Designing a nanobody against a Nudix hydrolase domain-containing protein

The target was a Nudix hydrolase domain-containing protein from Hyphomicrobiales, represented by this sequence: MVTSPPIIHGVSVICREHGRFLLVERGREPWKGWLAFPGGGRDAGETPQQAARRELLEETGLTAETLKHFATVDLSKDNGGTYAASYYLAVFRAHGVTGEARAADDAAAIVWLDLDEMAASQVTQSTLIVAREVARFEDGGAR

The starting nanobody, numbered sequentially along its chain and not by an antibody scheme, was: DVQLVESGGGLVQPGGSLRLSCAASESSSKNIRLAWYRQGPGEQRELVAVISDDGILIYADSVKGRFTISRDNAKNMVYLLMSNLRPEDTAVYYCNRDADDPWGQGTQVTVSS

Predicted starting complex, target first:
Amino acid sequence: MVTSPPIIHGVSVICREHGRFLLVERGREPWKGWLAFPGGGRDAGETPQQAARRELLEETGLTAETLKHFATVDLSKDNGGTYAASYYLAVFRAHGVTGEARAADDAAAIVWLDLDEMAASQVTQSTLIVAREVARFEDGGAR
Amino acid sequence: DVQLVESGGGLVQPGGSLRLSCAASESSSKNIRLAWYRQGPGEQRELVAVISDDGILIYADSVKGRFTISRDNAKNMVYLLMSNLRPEDTAVYYCNRDADDPWGQGTQVTVSS
């Protein structure tokens, strides 16, 4: 068979309020200094959802009542082939977000940007593309 | 300006495979975002898969691991390879650049024993 479930290497968490997405400044390569969704790699023994919840808390101090899987992103070719043959990112939409967002040790800053502001900022390309798809999903009547 | 025509649908048994095609007319030479959507009976049209202008691939959770979107720029084609098909995949499948653009006729996929 051509397909088996892809191995999820990393996670991202979408917190979106009033048309604005929560982004963090990356503290590590690749793309150090660029804005991206909260997220990171999975620790040993974690499900993707557990990793998403951990990364949101660690990087921003926020918690969410629900993390709903939105999509799987294949990043294998995005960064000029810098990933292994396949690198899959599970993207979760957060609901019931509580707490006061604060940058953690690995994130230098936290910002809330709408899509126009994101397009005009140093936001990683995969982040901007995914943000647009989330907006289409959440805002579209004819998705 | 760009016209998109879907094809490749049909009747298939559960567990089967199909490859859908989205043919672009003579159009811009640049890669554009293209996406597959589907609409089942009595349902809203939903996103299935996206290939971005930069080649990032995005899959709805319901189809990840079973469907693959790809592009052949030499032929101005975007494909959706569907494998391990299930009755719930029964729908009219559409390709489009953006949900605000006019929809084509689509191509019917029916998964039935």

All structures and binding changes described here were computed predictions, not measurements.

The Arg33Gln + Ser52Trp mutant of the binder was predicted to lose much of its affinity. In the starting design, Arg33 in CDR1 formed a salt bridge with target Glu133 while lying against the similarly charged target Arg136, and Ser52 in CDR2 touched target Ile129. The mutant could not be placed reliably on the target. A bulky indole may have crowded the helix carrying Ile129, but the effects of the two changes could not be separated. The starting sequence remained the working design.

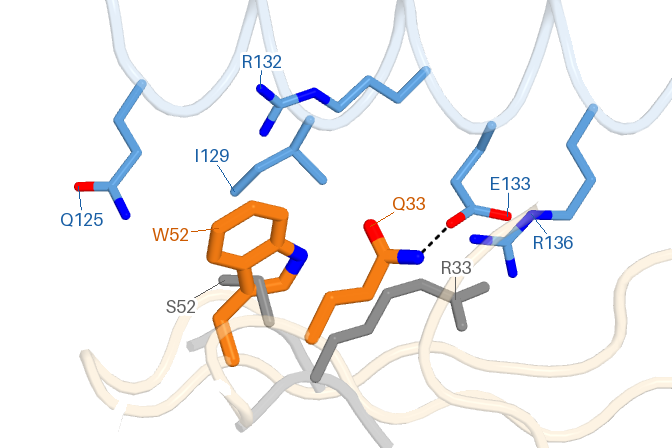
Arg33Gln + Ser52Trp, with old side chains in gray, new ones in orange, and target residues including Ile129, Glu133 and Arg136 in blue. These views use one predicted model apiece and draw its polar contacts as dashes; the text goes by what most predictions agree on, which may be fewer bonds.

With Leu57His + Ile58Ser in place, predicted binding was far weaker than for the working design. Binder Leu57, in CDR2, had rested against Asp74 on a target strand and shared a backbone hydrogen bond with it, while Ile58 had packed against target Val73. No dependable binding arrangement emerged for the mutant. Serine would cover little of that hydrophobic valine, a plausible cost, although the histidine may also have contributed.

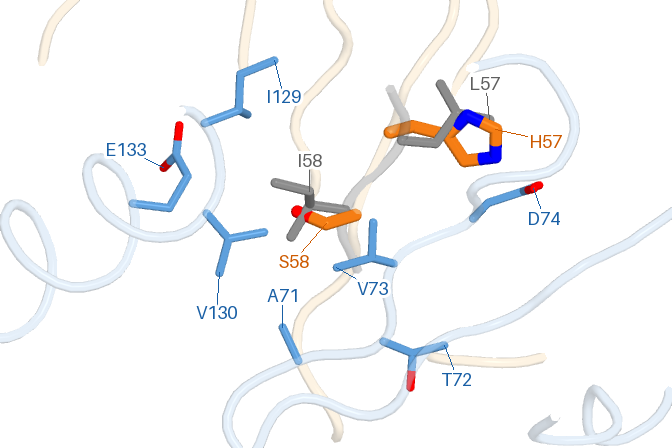
Leu57His + Ile58Ser laid onto the earlier design's pose, near target Thr72, Val73 and Asp74.

Ile56Asn + Leu57Asn was predicted to be a severe impairment. Binder Ile56 had contacted Ser126 and Ile129 on the target helix, while its neighbour Leu57 lay along the strand at Asp74. With two polar amides replacing these aliphatic side chains, the binder's position became uncertain. This suggested that CDR2 needed hydrophobic surface here, without showing which residue mattered more.

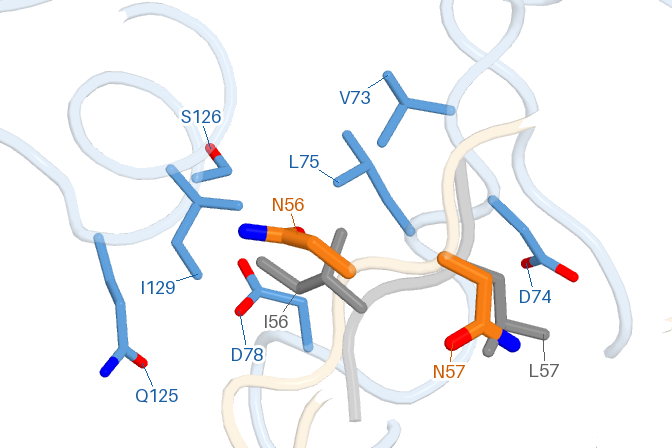
Ile56Asn + Leu57Asn superimposed on the earlier design's pose, with target Asp74, Ser126 and Ile129.

The Ile58Lys mutant suffered a large loss of predicted affinity. Where the binder's isoleucine had met target Val73, no trustworthy contacts could be assigned to the lysine. Because this change stood alone, it showed that position 58 was sensitive in its own right, probably because a long, charged side chain was a poor match for a close hydrophobic contact.

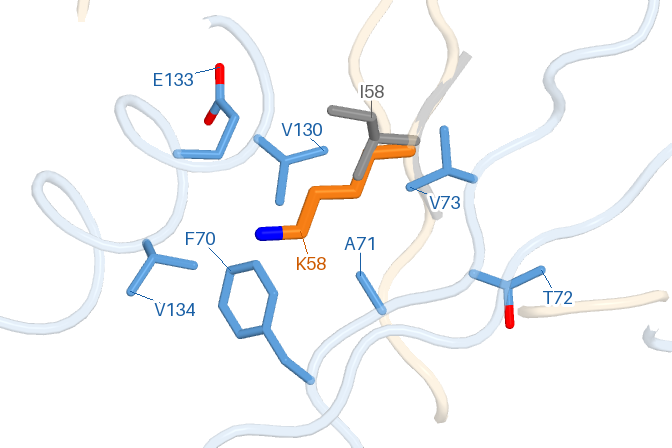
Ile58Lys laid onto the earlier design's pose, among target Phe70, Val73, Val130 and Glu133.

With Arg33Leu in the binder, modelled binding was much weaker than for the working design. Leucine removed both the attraction to target Glu133 and the repulsion from target Arg136, and the mutant had no well-defined pose. A purely hydrophobic side chain may have been unsuitable beside these charged residues, but there were no new contacts from which to confirm this.

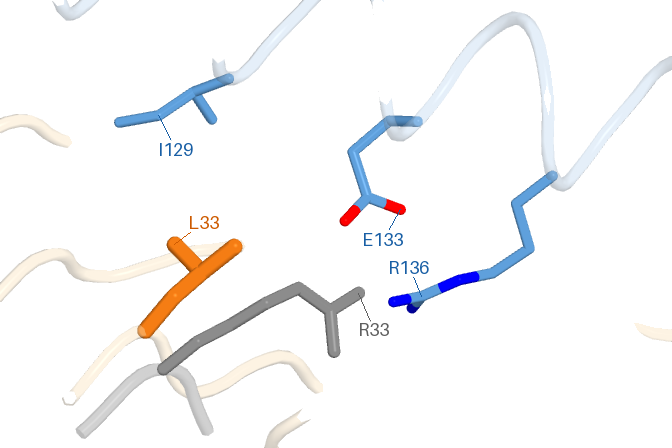
Arg33Leu beside target Ile129, Glu133 and Arg136.

Arg33Tyr + Ile56Arg was computed to be a major setback. It put an aromatic ring in place of the binder's salt bridge to target Glu133, and a positive charge where Ile56 had touched target Ser126 and Ile129. The resulting complex was too uncertain to interpret, so neither change could be singled out.

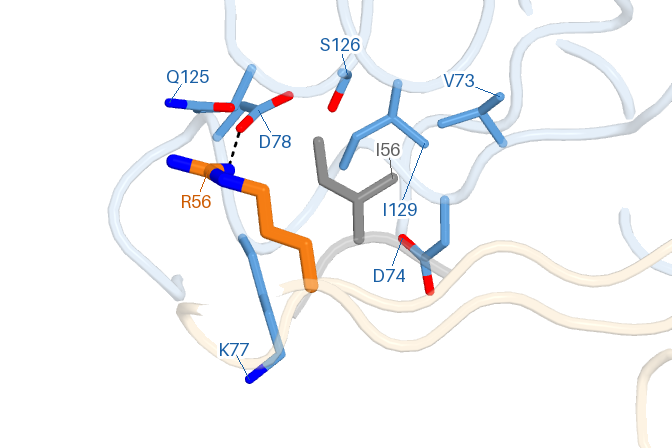
The Ile56Arg change of this mutant, with target Asp74, Asp78, Ser126 and Ile129.

The Asp53Leu mutant lost affinity in the prediction. Neither aspartate nor leucine at this CDR2 position made a steady contact with the target, although elsewhere the binder's framework residue Lys64 stopped touching target Thr72. The contacts did not clearly explain the loss, and Asp53 was retained.

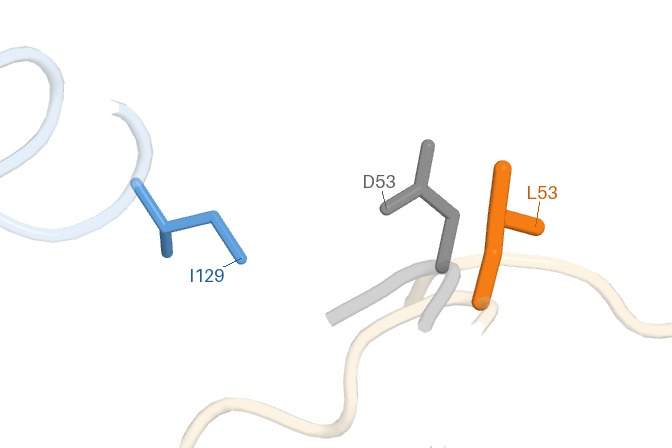
Asp53Leu shown with target Ile129.

With Ile56Arg alone, binding was predicted to be far weaker than for the working design. The arginine kept the contacts with target Ser126 and Ile129 and added a salt bridge to target Asp78, but binder Asp54 lost both its hydrogen bond and its packing with target Gln125. Accommodating the long, charged side chain may have disturbed the rest of CDR2. A new salt bridge was thus no guarantee of a better interface.

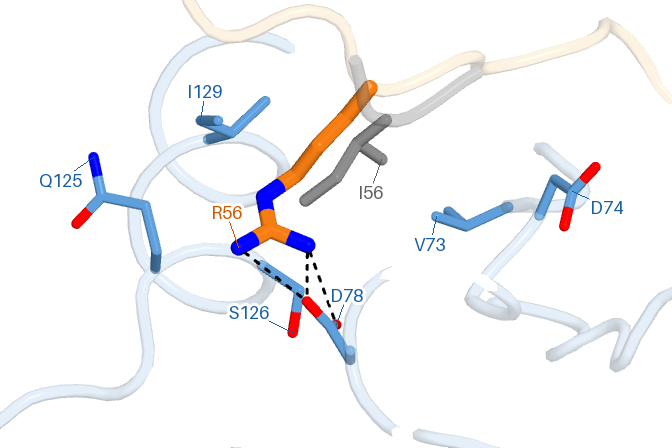
Ile56Arg with target Asp78, Gln125, Ser126 and Ile129.

Tyr59Thr made little predicted difference. Tyrosine and threonine at this CDR2 position formed the same backbone-to-backbone hydrogen bond with target Thr72, which likely explained why the ring was dispensable. Binder Lys64 again lost its contact with Thr72, this time at no evident cost. The change was not carried forward.

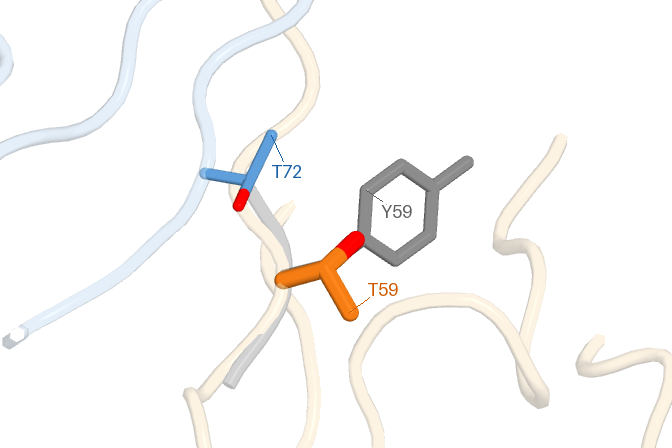
Tyr59Thr next to target Thr72.

The Arg33Trp + Ser52Gly mutant showed a steep fall in computed affinity. The binder gave up the arginine that paired with target Glu133 and the serine side chain that touched target Ile129, and no reliable pose remained. Either the bulk of tryptophan or the flexibility of glycine could have been responsible.

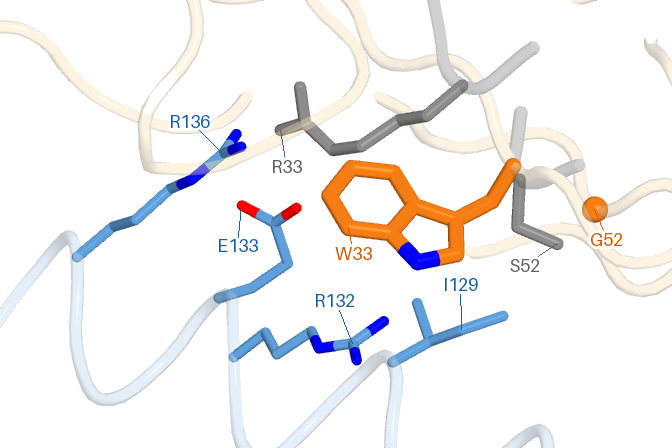
Arg33Trp + Ser52Gly with target Ile129, Arg132, Glu133 and Arg136.

With Ser52Arg in place, expected binding was again far below that of the working design. The binder's small serine had sat against target Ile129, whereas the arginine mutant could not be positioned with confidence, despite the negative charge of nearby target Glu133. Together with the earlier mutant containing Ser52Trp, this suggested limited room at position 52.

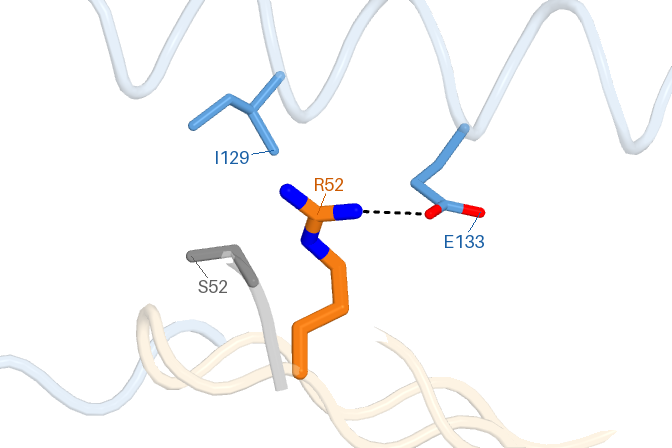
Ser52Arg near target Ile129 and Glu133.

Arg33Asn was a predicted improvement and became the working design. The binder's asparagine packed against target Ile129, giving up the salt bridge with Glu133 but also the close approach to the positive Arg136. Binder framework residue Tyr37 came into contact with target Glu133, binder Asp53 took over from Asp54 the hydrogen bond to target Gln125, and binder Lys64 lost contact with target His69. The salt bridge was therefore dispensable, yet removing the charge was not sufficient, as leucine had shown. A short, polar side chain seemed to let the surrounding residues settle against the helix. The longer glutamine had been tested only alongside Ser52Trp and could not be judged separately.

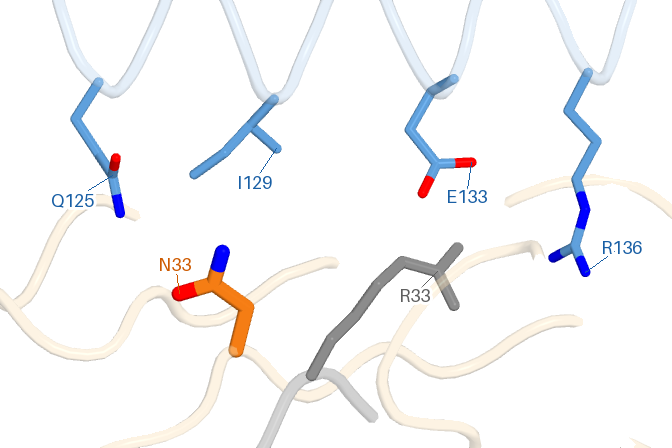
Arg33Asn with target Gln125, Ile129, Glu133 and Arg136.

The Ile56Leu + Asp98Ser mutant gained predicted affinity over this new working design, and both changes were kept. Binder Ile56 had by then been touching target Asp78, Gln125 and Ser126; leucine instead contacted Val73 and Ser126, spanning strand and helix. In CDR3, Asp98 had only grazed target Arg136, whereas serine formed a hydrogen bond with target Glu133, a partner that aspartate would tend to repel. Binder Ala99 gained packing against target Arg132 and a backbone hydrogen bond to Glu133, and binder Asp54 gained a backbone hydrogen bond to target Lys77. Better hydrophobic fit and reduced repulsion were both plausible causes, but the gain could be credited only to the pair.

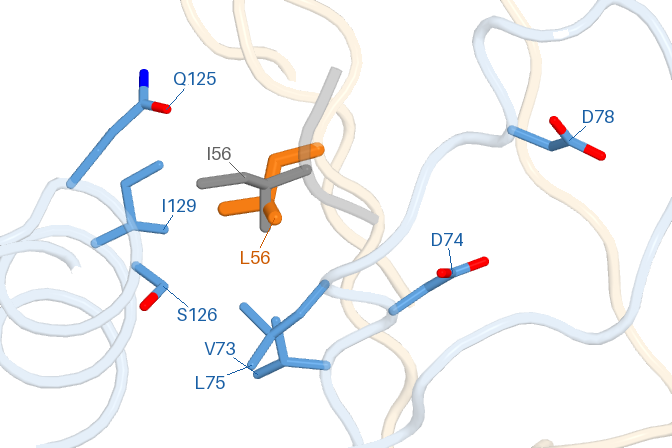
The Ile56Leu change of this mutant, with target Val73, Asp78, Gln125 and Ser126.

With Ala99Gly added, predicted binding was about the same as for the working design. Removing the methyl group in CDR3 ended the packing against target Arg132, but the backbone hydrogen bonds to target Glu133 and Arg136 persisted, and binder Asn33 picked up contact with target Ile129 again. As at position 59, the backbone appeared to matter more than the side chain. The working design kept Ala99.

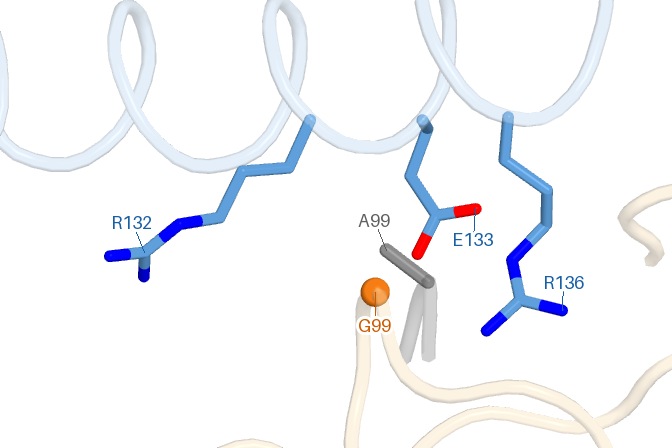
Ala99Gly beside target Arg132, Glu133 and Arg136.

Ile58Trp was predicted to impair binding severely. In the working design, binder Ile58 contacted both Val73 on the target strand and Ile129 on the helix, whereas the tryptophan mutant had no credible pose. Hydrophobicity alone was evidently insufficient. Taken with the lysine and serine mutants, the result suggested a confined site suited to a medium-sized aliphatic residue, and isoleucine stayed.

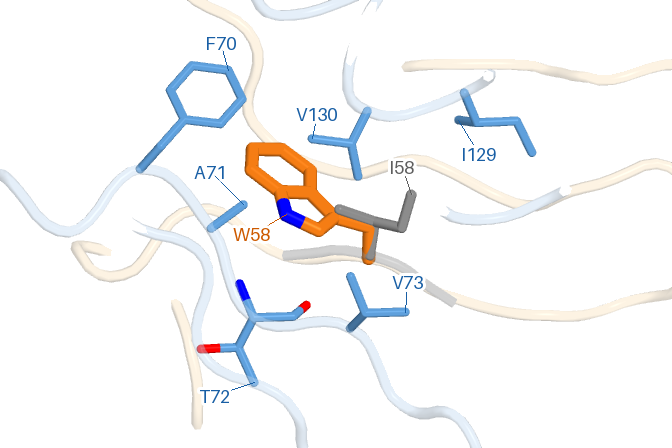
Ile58Trp overlaid on the earlier design's pose, among target Phe70, Val73, Ile129 and Val130.

The Asp100Gly mutant gained affinity in the prediction and was adopted. The binder's aspartate in CDR3 had made only marginal contact with target Arg136, despite their opposite charges, whereas glycine formed a backbone hydrogen bond with it. The backbone hydrogen bond between binder Asp54 and target Lys77 was lost. Glycine's conformational freedom may have allowed the loop to turn its backbone toward the arginine.

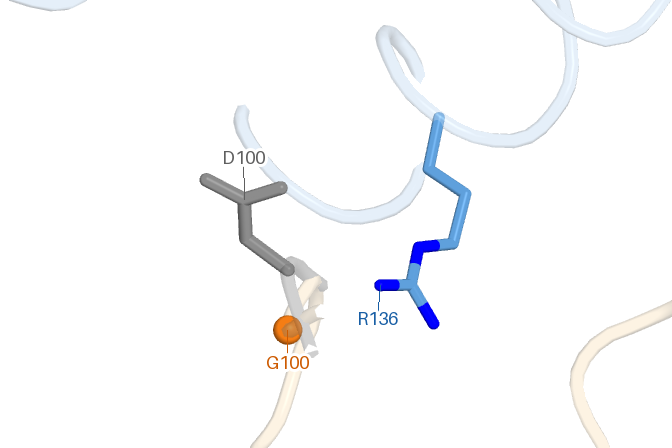
Asp100Gly next to target Arg136.

The best design overall carried Arg33Asn + Ile56Leu + Asp98Ser + Asp100Gly. It was predicted to bind far better than the starting nanobody, with a confidently modelled interface, and its sequence was: DVQLVESGGGLVQPGGSLRLSCAASESSSKNINLAWYRQGPGEQRELVAVISDDGLLIYADSVKGRFTISRDNAKNMVYLLMSNLRPEDTAVYYCNRSAGDPWGQGTQVTVSS

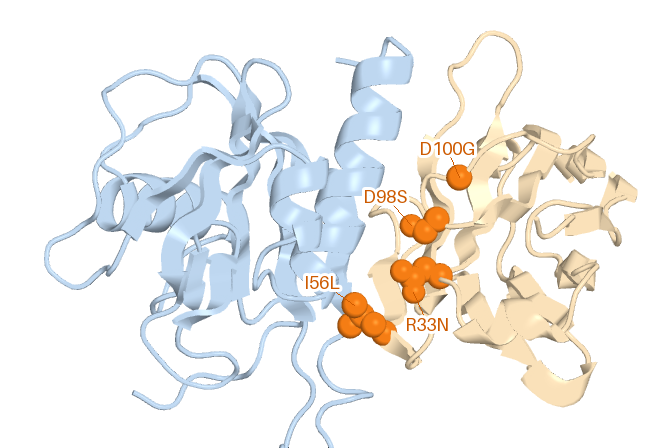
The final complex, with the target in pale blue, the binder in pale orange, and side chains that differ from the start as orange spheres.

Taken together, the predictions favored a binder that engaged both a strand and a helix of this target. Along the strand, binder positions 57 and 59 paired their backbones with target Asp74 and Thr72, and position 59 accepted either tyrosine or threonine. Medium-sized aliphatic side chains, leucine at 56 and isoleucine at 58, linked target Val73 to Ser126 and Ile129 on the helix. Binder Asp53 and Asp61 added hydrogen bonds to target Gln125 and His69.

On the helix, the predictions favored hydrogen bonding and close packing around target Glu133 and Arg136. Small CDR3 residues, serine at 98, alanine or glycine at 99 and glycine at 100, supplied hydroxyl and backbone partners, while binder Asp101 formed a salt bridge with Arg136. Binder Tyr37 hydrogen-bonded to both target residues, and Leu47, Val50 and Trp103 packed around them, although these four positions and Asp101 were never varied. Position 33 did best with asparagine, even though it had no steady target contact in the final complex, and position 52 with its original serine. The predictions argued against hydrophobic or aromatic residues at 33, large residues at 52, arginine at 56, and lysine or tryptophan at 58, with the evidence on aromatic residues at 33 and 52 coming only from double mutants.